# Substitutions in a minibinder against a bacterial FMN-binding protein

The target is a bacterial pyridoxamine 5'-phosphate oxidase-related FMN-binding protein.

Target sequence: MNEKILEILKYEGPAPFVTNGRDGVHMVSTWNSYIEVEDNNFLIPVGGLYKTQENIQNGGEVQMIIGSKEVMGISHMGAGFLLKGTAVFEFEGKRFEKTKSRFEWARAVMVFHINEEYELI

Starting minibinder sequence: RELPDDDENLVYLELDEEQFGGDMDAARARLDLAAVLGLTRYVIVEPAGPGSTELRELARFDTREEAEAFIERYIAERR

The two are predicted to dock like this:
């Protein structure tokens, strides 16, 4: 995992993401503090996200922005990345149990496999 | 004048019921992602019911300023 991405995740911030669906692009969000890193994956607790789940099950790509004004960017304070990849929802297993222990309301864990990263600022 | 009828630039922004009291930094971050992706038309939606993949449209805007203002009011009213 990119070291600057790991630094960004040390600070609270919103982390919006989209999925491509047959009906169009659907946007939801999570928080930096909810994200757990496992190798090159983000583990994200799922409470709702039913339309997002549908889009992913139909093969939709995931695109997310993460950022923090507390991390130095390319030339100024404030770093951000566009992350692209794929995801799966897990409703049981080790990743789900770890997620459930942190977030009692979680019905699943979204495992976001990051394939591409782009530093924006 | 015709309104754009171009689904390519459309983004559906789901308001998460569990985040009703969220801050405007989250709303602005969503709009920033839309801008990065070249999505210029905003449809504000929520799930039609618990567990539903069906969405209810709350509002539709062609400018970031209008979408941001609506989200701010919506969040404030749900507190």
């Amino acid at each position: 995992m990119n070291e600057k991405i790991l630094e960004i995740l040390k600070y609270e911030g919103p982390a919006p993401f989209v999925t491509n669906g047959r009906d169009g692009v659907h946007m939801v969000s999570t928080w930096n503090s909810y994200i757990e890193v496992e190798d090159n994956n983000f583990l994200i607790p799922v409470g709702g996200l039913y339309k997002t789940q549908e889009n992913i099950q139909n093969g939709g790509e995931v695109q997310m922005i993460i950022g923090s004004k507390e991390v130095m960017g390319i030339s100024h304070m404030g770093a951000g990345f566009l992350l692209k990849g794929t995801a799966v929802f897990e409703f049981e297993g080790k990743r789900f149990e770890k997620t459930k222990s942190r977030f009692e309301w979680a019905r699943a864990v979204m495992v976001f496999h990051i394939n591409e990263e782009y530093e924006l600022i | 004048r015709e309104l754009p009828d171009d689904d390519e630039n459309l983004v559906y922004l789901e308001l998460d019921e569990e985040q009703f009291g969220g801050d405007m930094d989250a709303a602005r971050a969503r709009l920033d992602l839309a801008a990065v992706l070249g999505l210029t038309r905003y449809v504000i939606v929520e799930p039609a019911g618990p567990g539903s993949t069906e969405l209810r449209e709350l509002a539709r805007f062609d400018t970031r300023e209008e979408a941001e203002a609506f989200i701010e009011r919506y969040i404030a009213e749900r507190r």

All structures and outcomes described here are computed, and none is measured.

## Candidate 1: Glu18Leu/Ala26Phe

The starting design is the initial reference, meaning the best design so far. Its loop residue Glu18 has no persistent target contact, and Ala26 in helix 1 only grazes target Pro14 and Trp31. With Glu18Leu/Ala26Phe, predicted binding is essentially unchanged, and neither substitution is kept. Phe26 rests against target Pro14, Ser29 and Trp31, while Leu18 finds no steady partner.

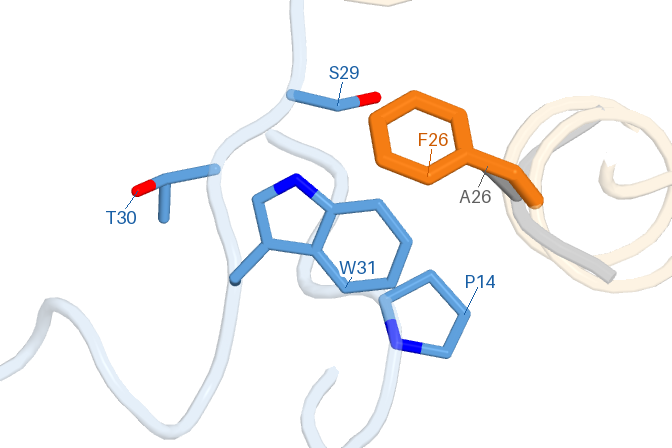
Ala26Phe near target Pro14, Ser29 and Trp31, with the old side chain in gray, the new one in orange and target residues in blue. Throughout, dashed lines are the polar contacts of just the one model drawn; a bond that most other predictions lack is treated as absent in the text.

## Candidate 2: Leu33Phe

Binder Leu33, in helix 1, sits on a hydrophobic patch formed by target Pro16, Phe17, Val18, Met27 and Ile65. Replacing it with phenylalanine is predicted to impair binding severely, and the reference stands. The candidate cannot be placed reliably on the target. The larger ring may be hard to accommodate in this background, but there are no contacts to confirm this.

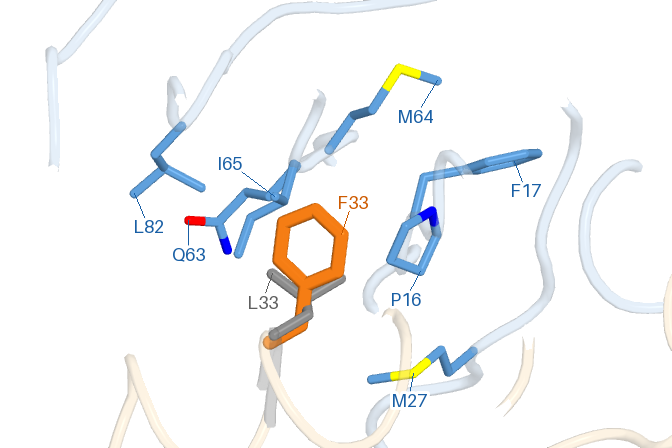
Leu33Phe overlaid on the earlier design's pose, with target Pro16, Phe17, Met27 and Ile65.

## Candidate 3: Tyr12Arg

In binder strand 1, Tyr12 touches target Gly24 and forms main-chain hydrogen bonds with target Val25 and Met27. Arginine leaves predicted binding about the same and is not adopted. Arg12 preserves the strand pairing, which needs no particular side chain, and hydrogen-bonds to the backbone of target Asp23.

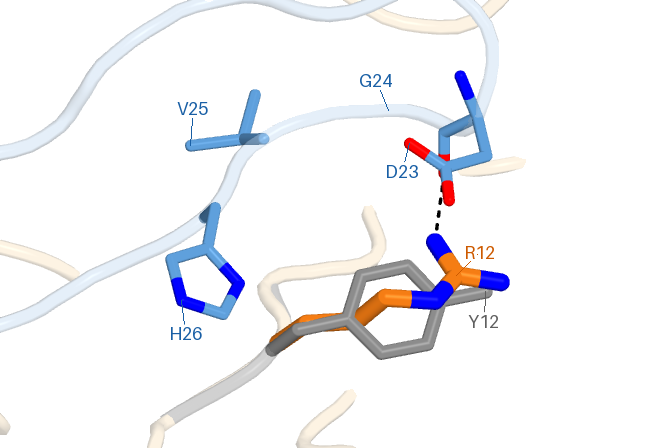
Tyr12Arg beside target Asp23, Gly24, Val25 and His26.

## Candidate 4: Glu18Tyr

Tyrosine replaces binder Glu18, the loop residue without a steady partner. The modelled interface improves, and this candidate becomes the reference. Tyr18 only brushes target Trp31 and Tyr34, while binder Tyr12 gains contact with target Asp23. An aromatic ring may suit these surroundings better than glutamate or the leucine tried with Ala26Phe, although such light contacts do not fully explain the gain.

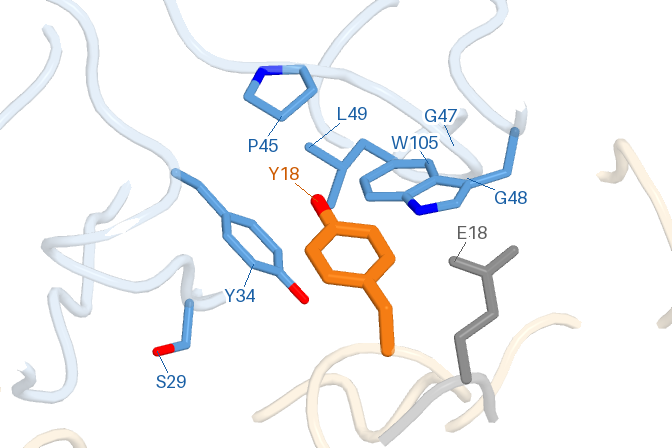
Glu18Tyr with target Tyr34, Gly47, Leu49 and Trp105.

## Candidate 5: Ala29Gly/Leu33Tyr

Both substitutions fall in binder helix 1, where Ala29 meets target Pro14 and Pro16 and Leu33 covers the hydrophobic patch. Predicted binding is weaker, so the pair is dropped. Gly29 scarcely reaches the prolines. Tyr33 loses target Phe17, extends to target Gln63, Met64 and Leu82, and hydrogen-bonds to the Gln63 backbone. Elsewhere, binder Tyr18 gains target Gly47 and Trp105, and binder Gln19 makes a backbone hydrogen bond to target Trp31. Glycine may loosen the helix, or the hydroxyl may be costly to bury; the effects cannot be separated.

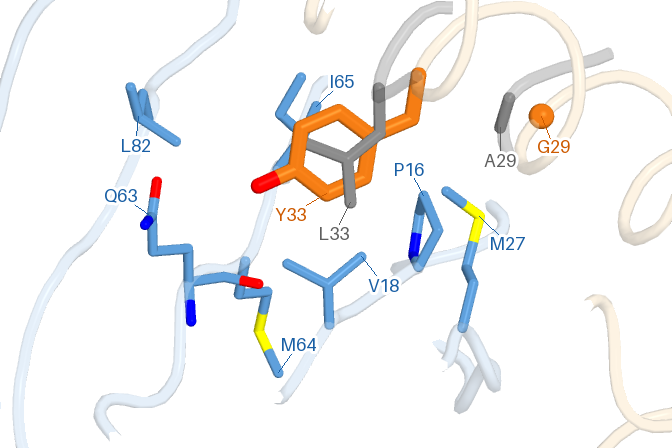
Ala29Gly/Leu33Tyr with target Pro16, Met27, Gln63 and Ile65.

## Candidate 6: Asp23Ser

Binder Asp23 lies in a loop and makes no lasting contact with the target. Serine here is predicted to improve binding, and it joins Glu18Tyr in the reference. Ser23 lies against target Trp31, binder Tyr18 settles onto target Gly47 and Trp105, and binder Gln19 gains a backbone hydrogen bond to target Trp31. A small, uncharged residue plausibly lets the loop approach the indole ring more closely than a carboxylate does.

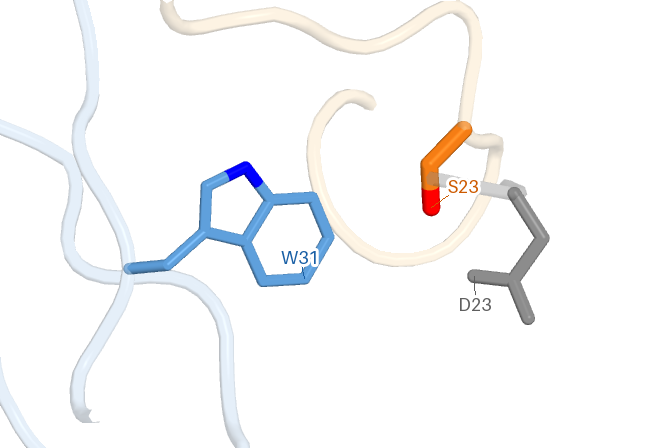
Asp23Ser next to target Trp31.

## Candidate 7: Leu33Phe

Phenylalanine now replaces Leu33 in a binder carrying Glu18Tyr/Asp23Ser, where the leucine still contacts target Pro16, Phe17, Val18, Met27 and Ile65. Predicted binding is comparable to that of the reference, which keeps leucine. Phe33 retains these partners and adds target Gln63, Met64 and Leu82. Binder Arg30 exchanges its hydrogen bond to target Ser29 for one to the backbone of target Met27. The contrast with candidate 2 suggests that the better-anchored loop helps the binder tolerate the ring.

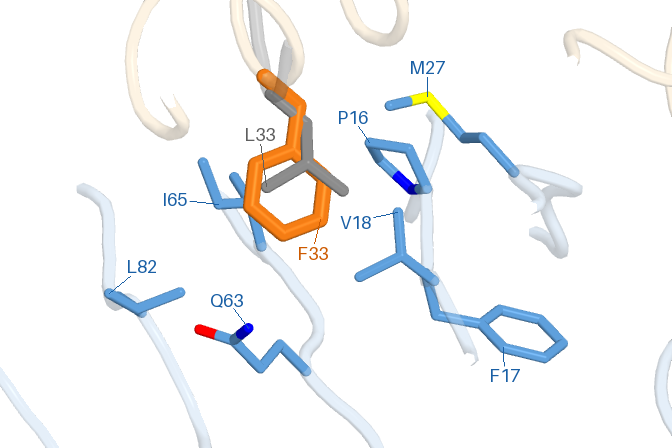
Leu33Phe among target Pro16, Val18, Met27, Ile65 and Leu82.

## Candidate 8: Ala26Met/Leu37Glu

In binder helix 1, Ala26 contacts target Trp31 and Leu37 contacts target Val18. With methionine and glutamate in their places, the modelled interface deteriorates sharply, and both are discarded. No dependable bound arrangement emerges. A charge beside the nonpolar target Val18 is a plausible cause, but crowding by Met26 cannot be excluded.

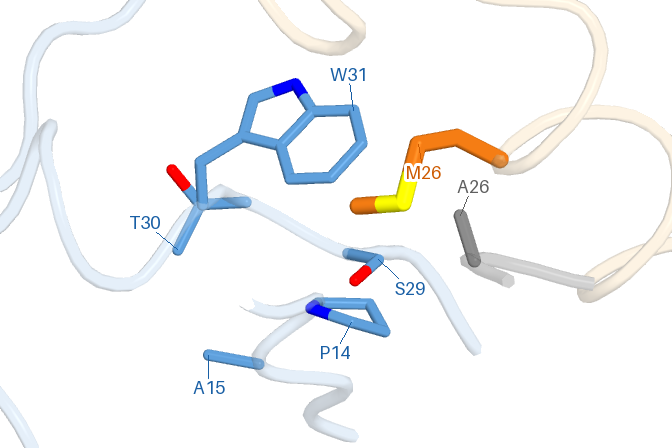
Ala26Met with target Pro14, Ser29, Thr30 and Trp31.

## Candidate 9: Tyr12Val/Ala29Met

Besides its strand pairing, binder Tyr12 now touches target Asp23 and Gly24 and hydrogen-bonds to that aspartate's backbone. Binder Ala29 rests on target Pro14 and Pro16. Tyr12Val/Ala29Met makes no appreciable difference to predicted binding and is not retained. Val12 keeps the pairing but trades the other contacts for target His26, while Met29 extends to target Ile65 and Ile66. Binder Arg30, Thr53 and Leu55 lose some packing, so gains and losses may cancel.

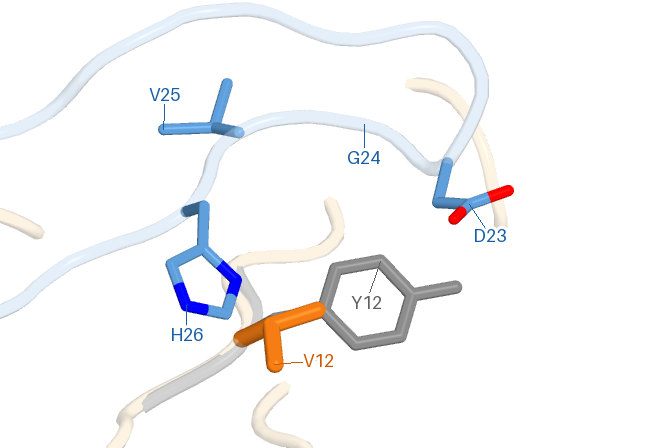
Tyr12Val alongside target Asp23, Gly24, Val25 and His26.

## Candidate 10: Glu14Val

Binder Glu14, in strand 1, hydrogen-bonds to target His26, lies against target His26 and Val28, and pairs through its backbone with target Met27. Predicted binding is far weaker with valine, so glutamate stays. The candidate's position on the target is uncertain. Valine's side chain cannot accept a hydrogen bond, making loss of the histidine interaction a likely explanation.

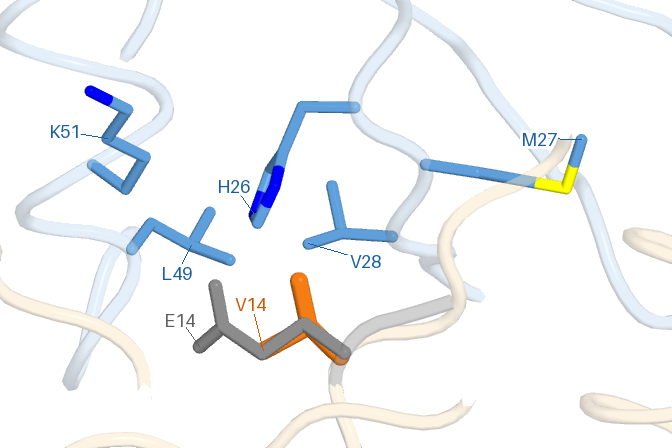
Glu14Val superimposed on the earlier design's pose, with target His26, Met27, Val28 and Lys51.

## Candidate 11: Tyr12Arg

Arginine replaces binder Tyr12 in the Glu18Tyr/Asp23Ser background, where the tyrosine contacts target Asp23 and Gly24. The modelled interface neither improves nor deteriorates appreciably, and the reference is unchanged. Arg12 maintains the strand pairing and the hydrogen bond to the backbone of target Asp23, although binder Gln19 loses contact with target Leu49. The aromatic ring appears dispensable.

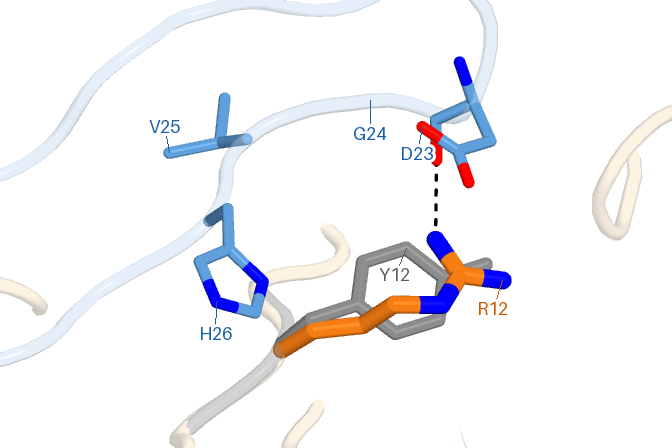
Tyr12Arg with the target segment from Asp23 to His26.

## Candidate 12: Leu10Phe

Leu10, in binder strand 1, makes only glancing contact with target Val25. Predicted binding holds level with phenylalanine, which is not carried forward. Phe10 is just as marginal a neighbor of that valine, so the added bulk probably lies outside the interface.

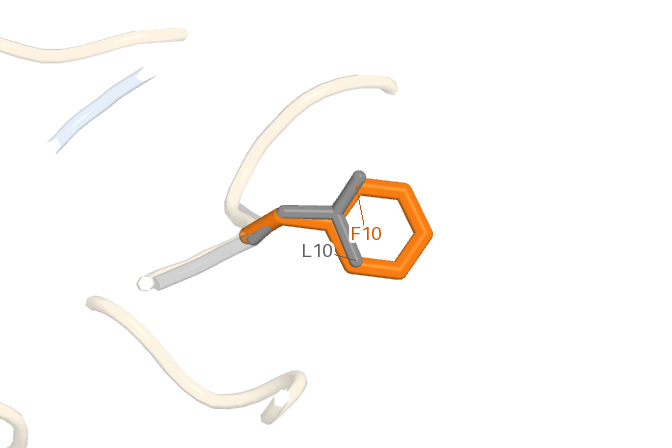
Leu10Phe, with no target residue near enough to be drawn.

## Candidate 13: Glu14Met

Methionine replaces binder Glu14, the hydrogen-bond partner of target His26 and a neighbor of target Val28. The substitution is predicted to impair binding greatly and is rejected. As with valine, no reliable complex is obtained. Methionine has roughly the reach of glutamate, which suggests that the polar, charged end group matters more than length.

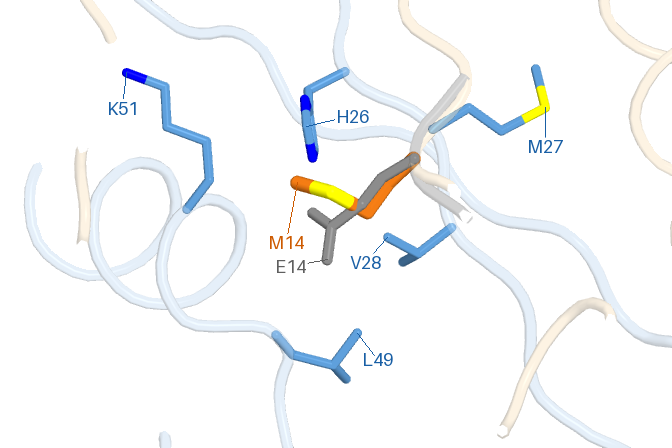
Glu14Met laid onto the earlier design's pose, near target His26, Val28, Leu49 and Lys51.

## Candidate 14: Leu37His

Histidine takes the place of binder Leu37, which leans on target Val18 from helix 1. Predicted binding is much weaker, and leucine remains. His37 still touches target Val18 and also contacts and hydrogen-bonds to target Gln63, while binder Asp25 gains target Pro14. These contacts do not account for the loss. Partly burying a polar ring may cost more than its hydrogen bond returns.

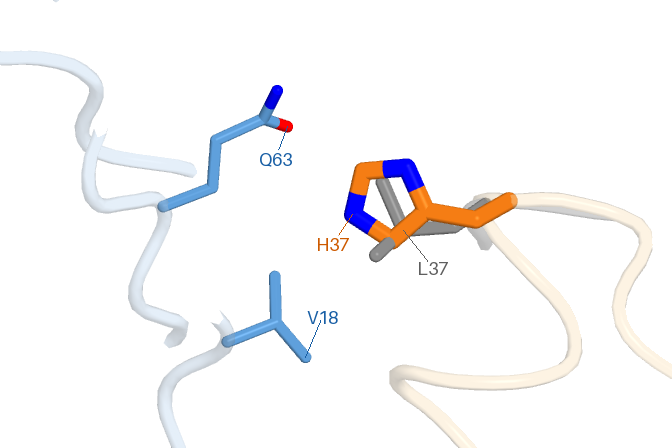
Leu37His beside target Val18 and Gln63.

## Candidate 15: Leu33Met

Binder Leu33, on the patch around target Pro16, Met27 and Ile65, becomes methionine. There is little change in predicted binding, and the reference stands. Met33 keeps the leucine's partners and adds target Gln63 and Met64, while binder Arg30 loses target Pro16. A flexible nonpolar chain seems to serve about as well as leucine.

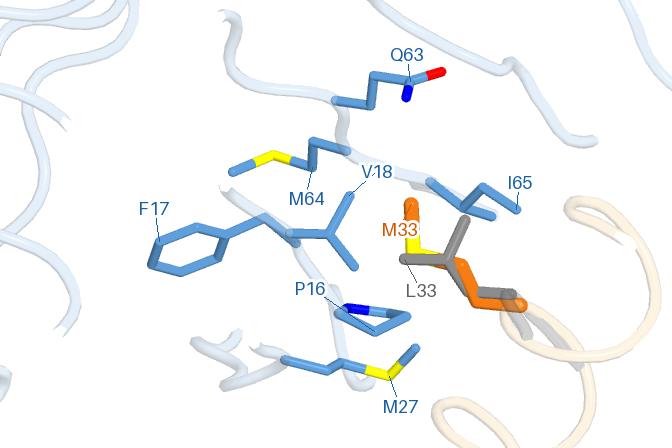
Leu33Met among target Pro16, Phe17, Val18, Met27 and Ile65.

## Candidate 16: Leu37Ala

Alanine shortens binder Leu37, whose partner is target Val18. The modelled interface deteriorates markedly, so the substitution is dropped. Ala37 has no persistent target contact. Taken with the histidine and glutamate candidates, this suggests that the position needs both reach and nonpolar character.

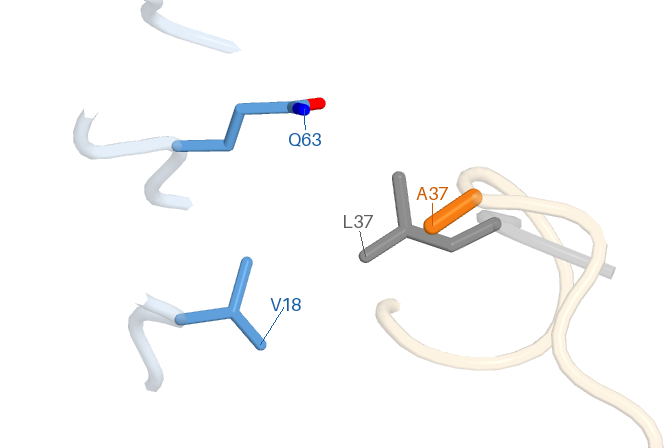
Leu37Ala with target Val18 and Gln63.

## Candidate 17: Tyr12Trp

Tryptophan enlarges the ring of binder Tyr12, which lies against target Asp23 and Gly24. This is predicted to impair binding, and tyrosine is retained. Trp12 keeps the hydrogen bonds and the contact with target Gly24 but loses packing against target Asp23. Arginine and valine also lack that packing without a net penalty, so the bulky, rigid indole is the likelier cause.

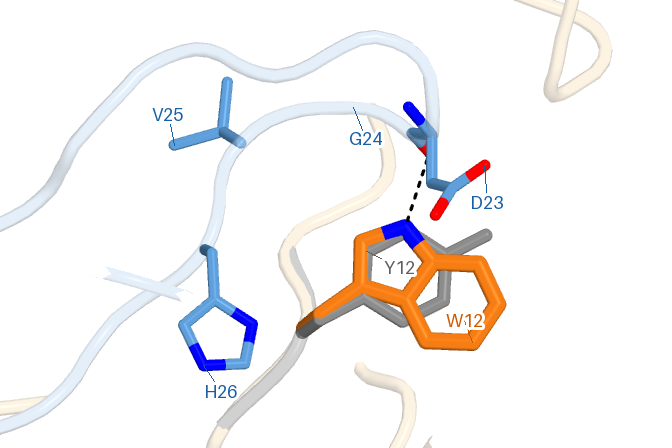
Tyr12Trp near target Asp23, Gly24, Val25 and His26.

## Candidate 18: Arg30Met/Leu33Phe

Binder Arg30 contacts target Pro16, Met27, Val28 and Ser29 and hydrogen-bonds to that serine. One helical turn away, Leu33 occupies the hydrophobic patch. With Arg30Met/Leu33Phe, predicted binding is stronger, and the candidate becomes the reference. Met30 lies along target Met27, Val28 and Ser29 without the hydrogen bond. Phe33 extends the leucine's contacts to target Gln63, Met64 and Leu82, and binder Gln19 gains target Tyr34.

Leu33Phe alone is neutral in the same background, so the gain depends on Arg30Met, either by itself or together with the ring. An uncharged methionine may fit this largely nonpolar surface better than arginine.

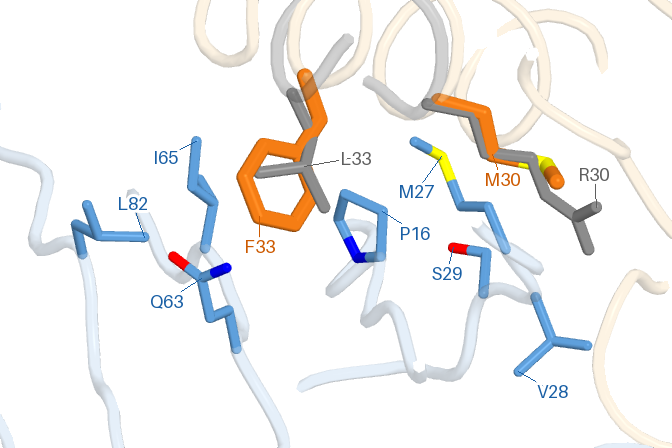
Arg30Met/Leu33Phe with target Pro16, Met27, Val28, Ser29 and Ile65.

## Candidate 19: Thr53Ser

Serine removes a methyl group from binder Thr53, a loop residue touching target Tyr50. Predicted binding stays much the same, and threonine is kept. Ser53 retains that contact and also touches and hydrogen-bonds to target Glu54, while binder Gln19 loses target Tyr34. Competition from water may leave the new bond with little net value.

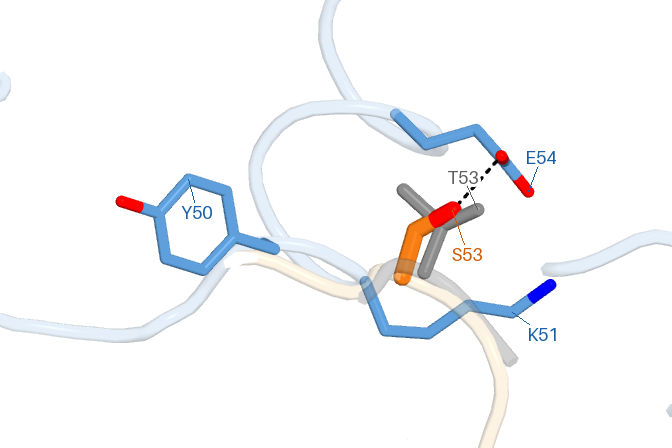
Thr53Ser beside target Tyr50, Lys51 and Glu54.

## Final design: Glu18Tyr/Asp23Ser/Arg30Met/Leu33Phe

Candidate 18 is the best design overall. Its predicted binding is far stronger than that of the starting design, and its interface is modelled with confidence.

Final sequence: RELPDDDENLVYLELDEYQFGGSMDAARAMLDFAAVLGLTRYVIVEPAGPGSTELRELARFDTREEAEAFIERYIAERR

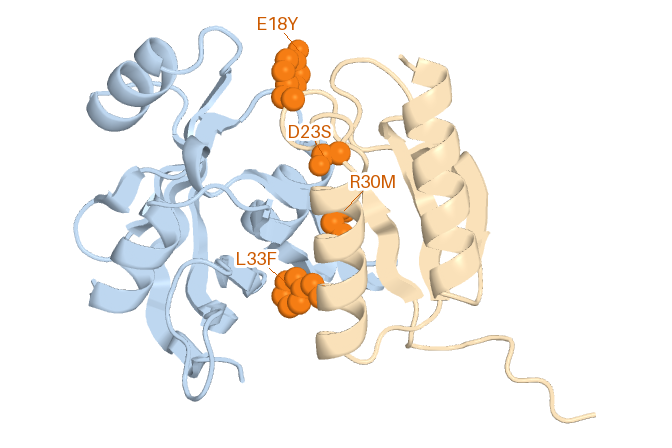
The whole final complex, with the target in pale blue, the binder in pale orange and the side chains of Glu18Tyr/Asp23Ser/Arg30Met/Leu33Phe as orange spheres.

## What the predictions favor against this target

The predictions favor a binder strand that pairs with the backbone of target Val25 and Met27 through positions 12 and 14. Position 14 is best left as glutamate, facing target His26. Position 12 accepts tyrosine or arginine, and valine at least alongside Ala29Met.

On binder helix 1, they favor a nonpolar face: methionine at 30 together with phenylalanine at 33, over the region around target Pro16, Met27 and Ile65, and leucine at 37 against target Val18. In the preceding binder loop, tyrosine at 18 and a small, neutral serine at 23 are preferred to acidic residues near target Trp105 and Trp31. The substitutions tried at binder positions 10 and 53 make little difference.

The changes to avoid in the binder are nonpolar replacements for Glu14, small or polar residues at 37, tryptophan at 12 and the Ala29Gly/Leu33Tyr pair. Phenylalanine at 33 depends on its context: it is predicted to impair binding severely in the starting design, to be neutral once the loop carries Tyr18 and Ser23, and to improve binding when Met30 is introduced with it.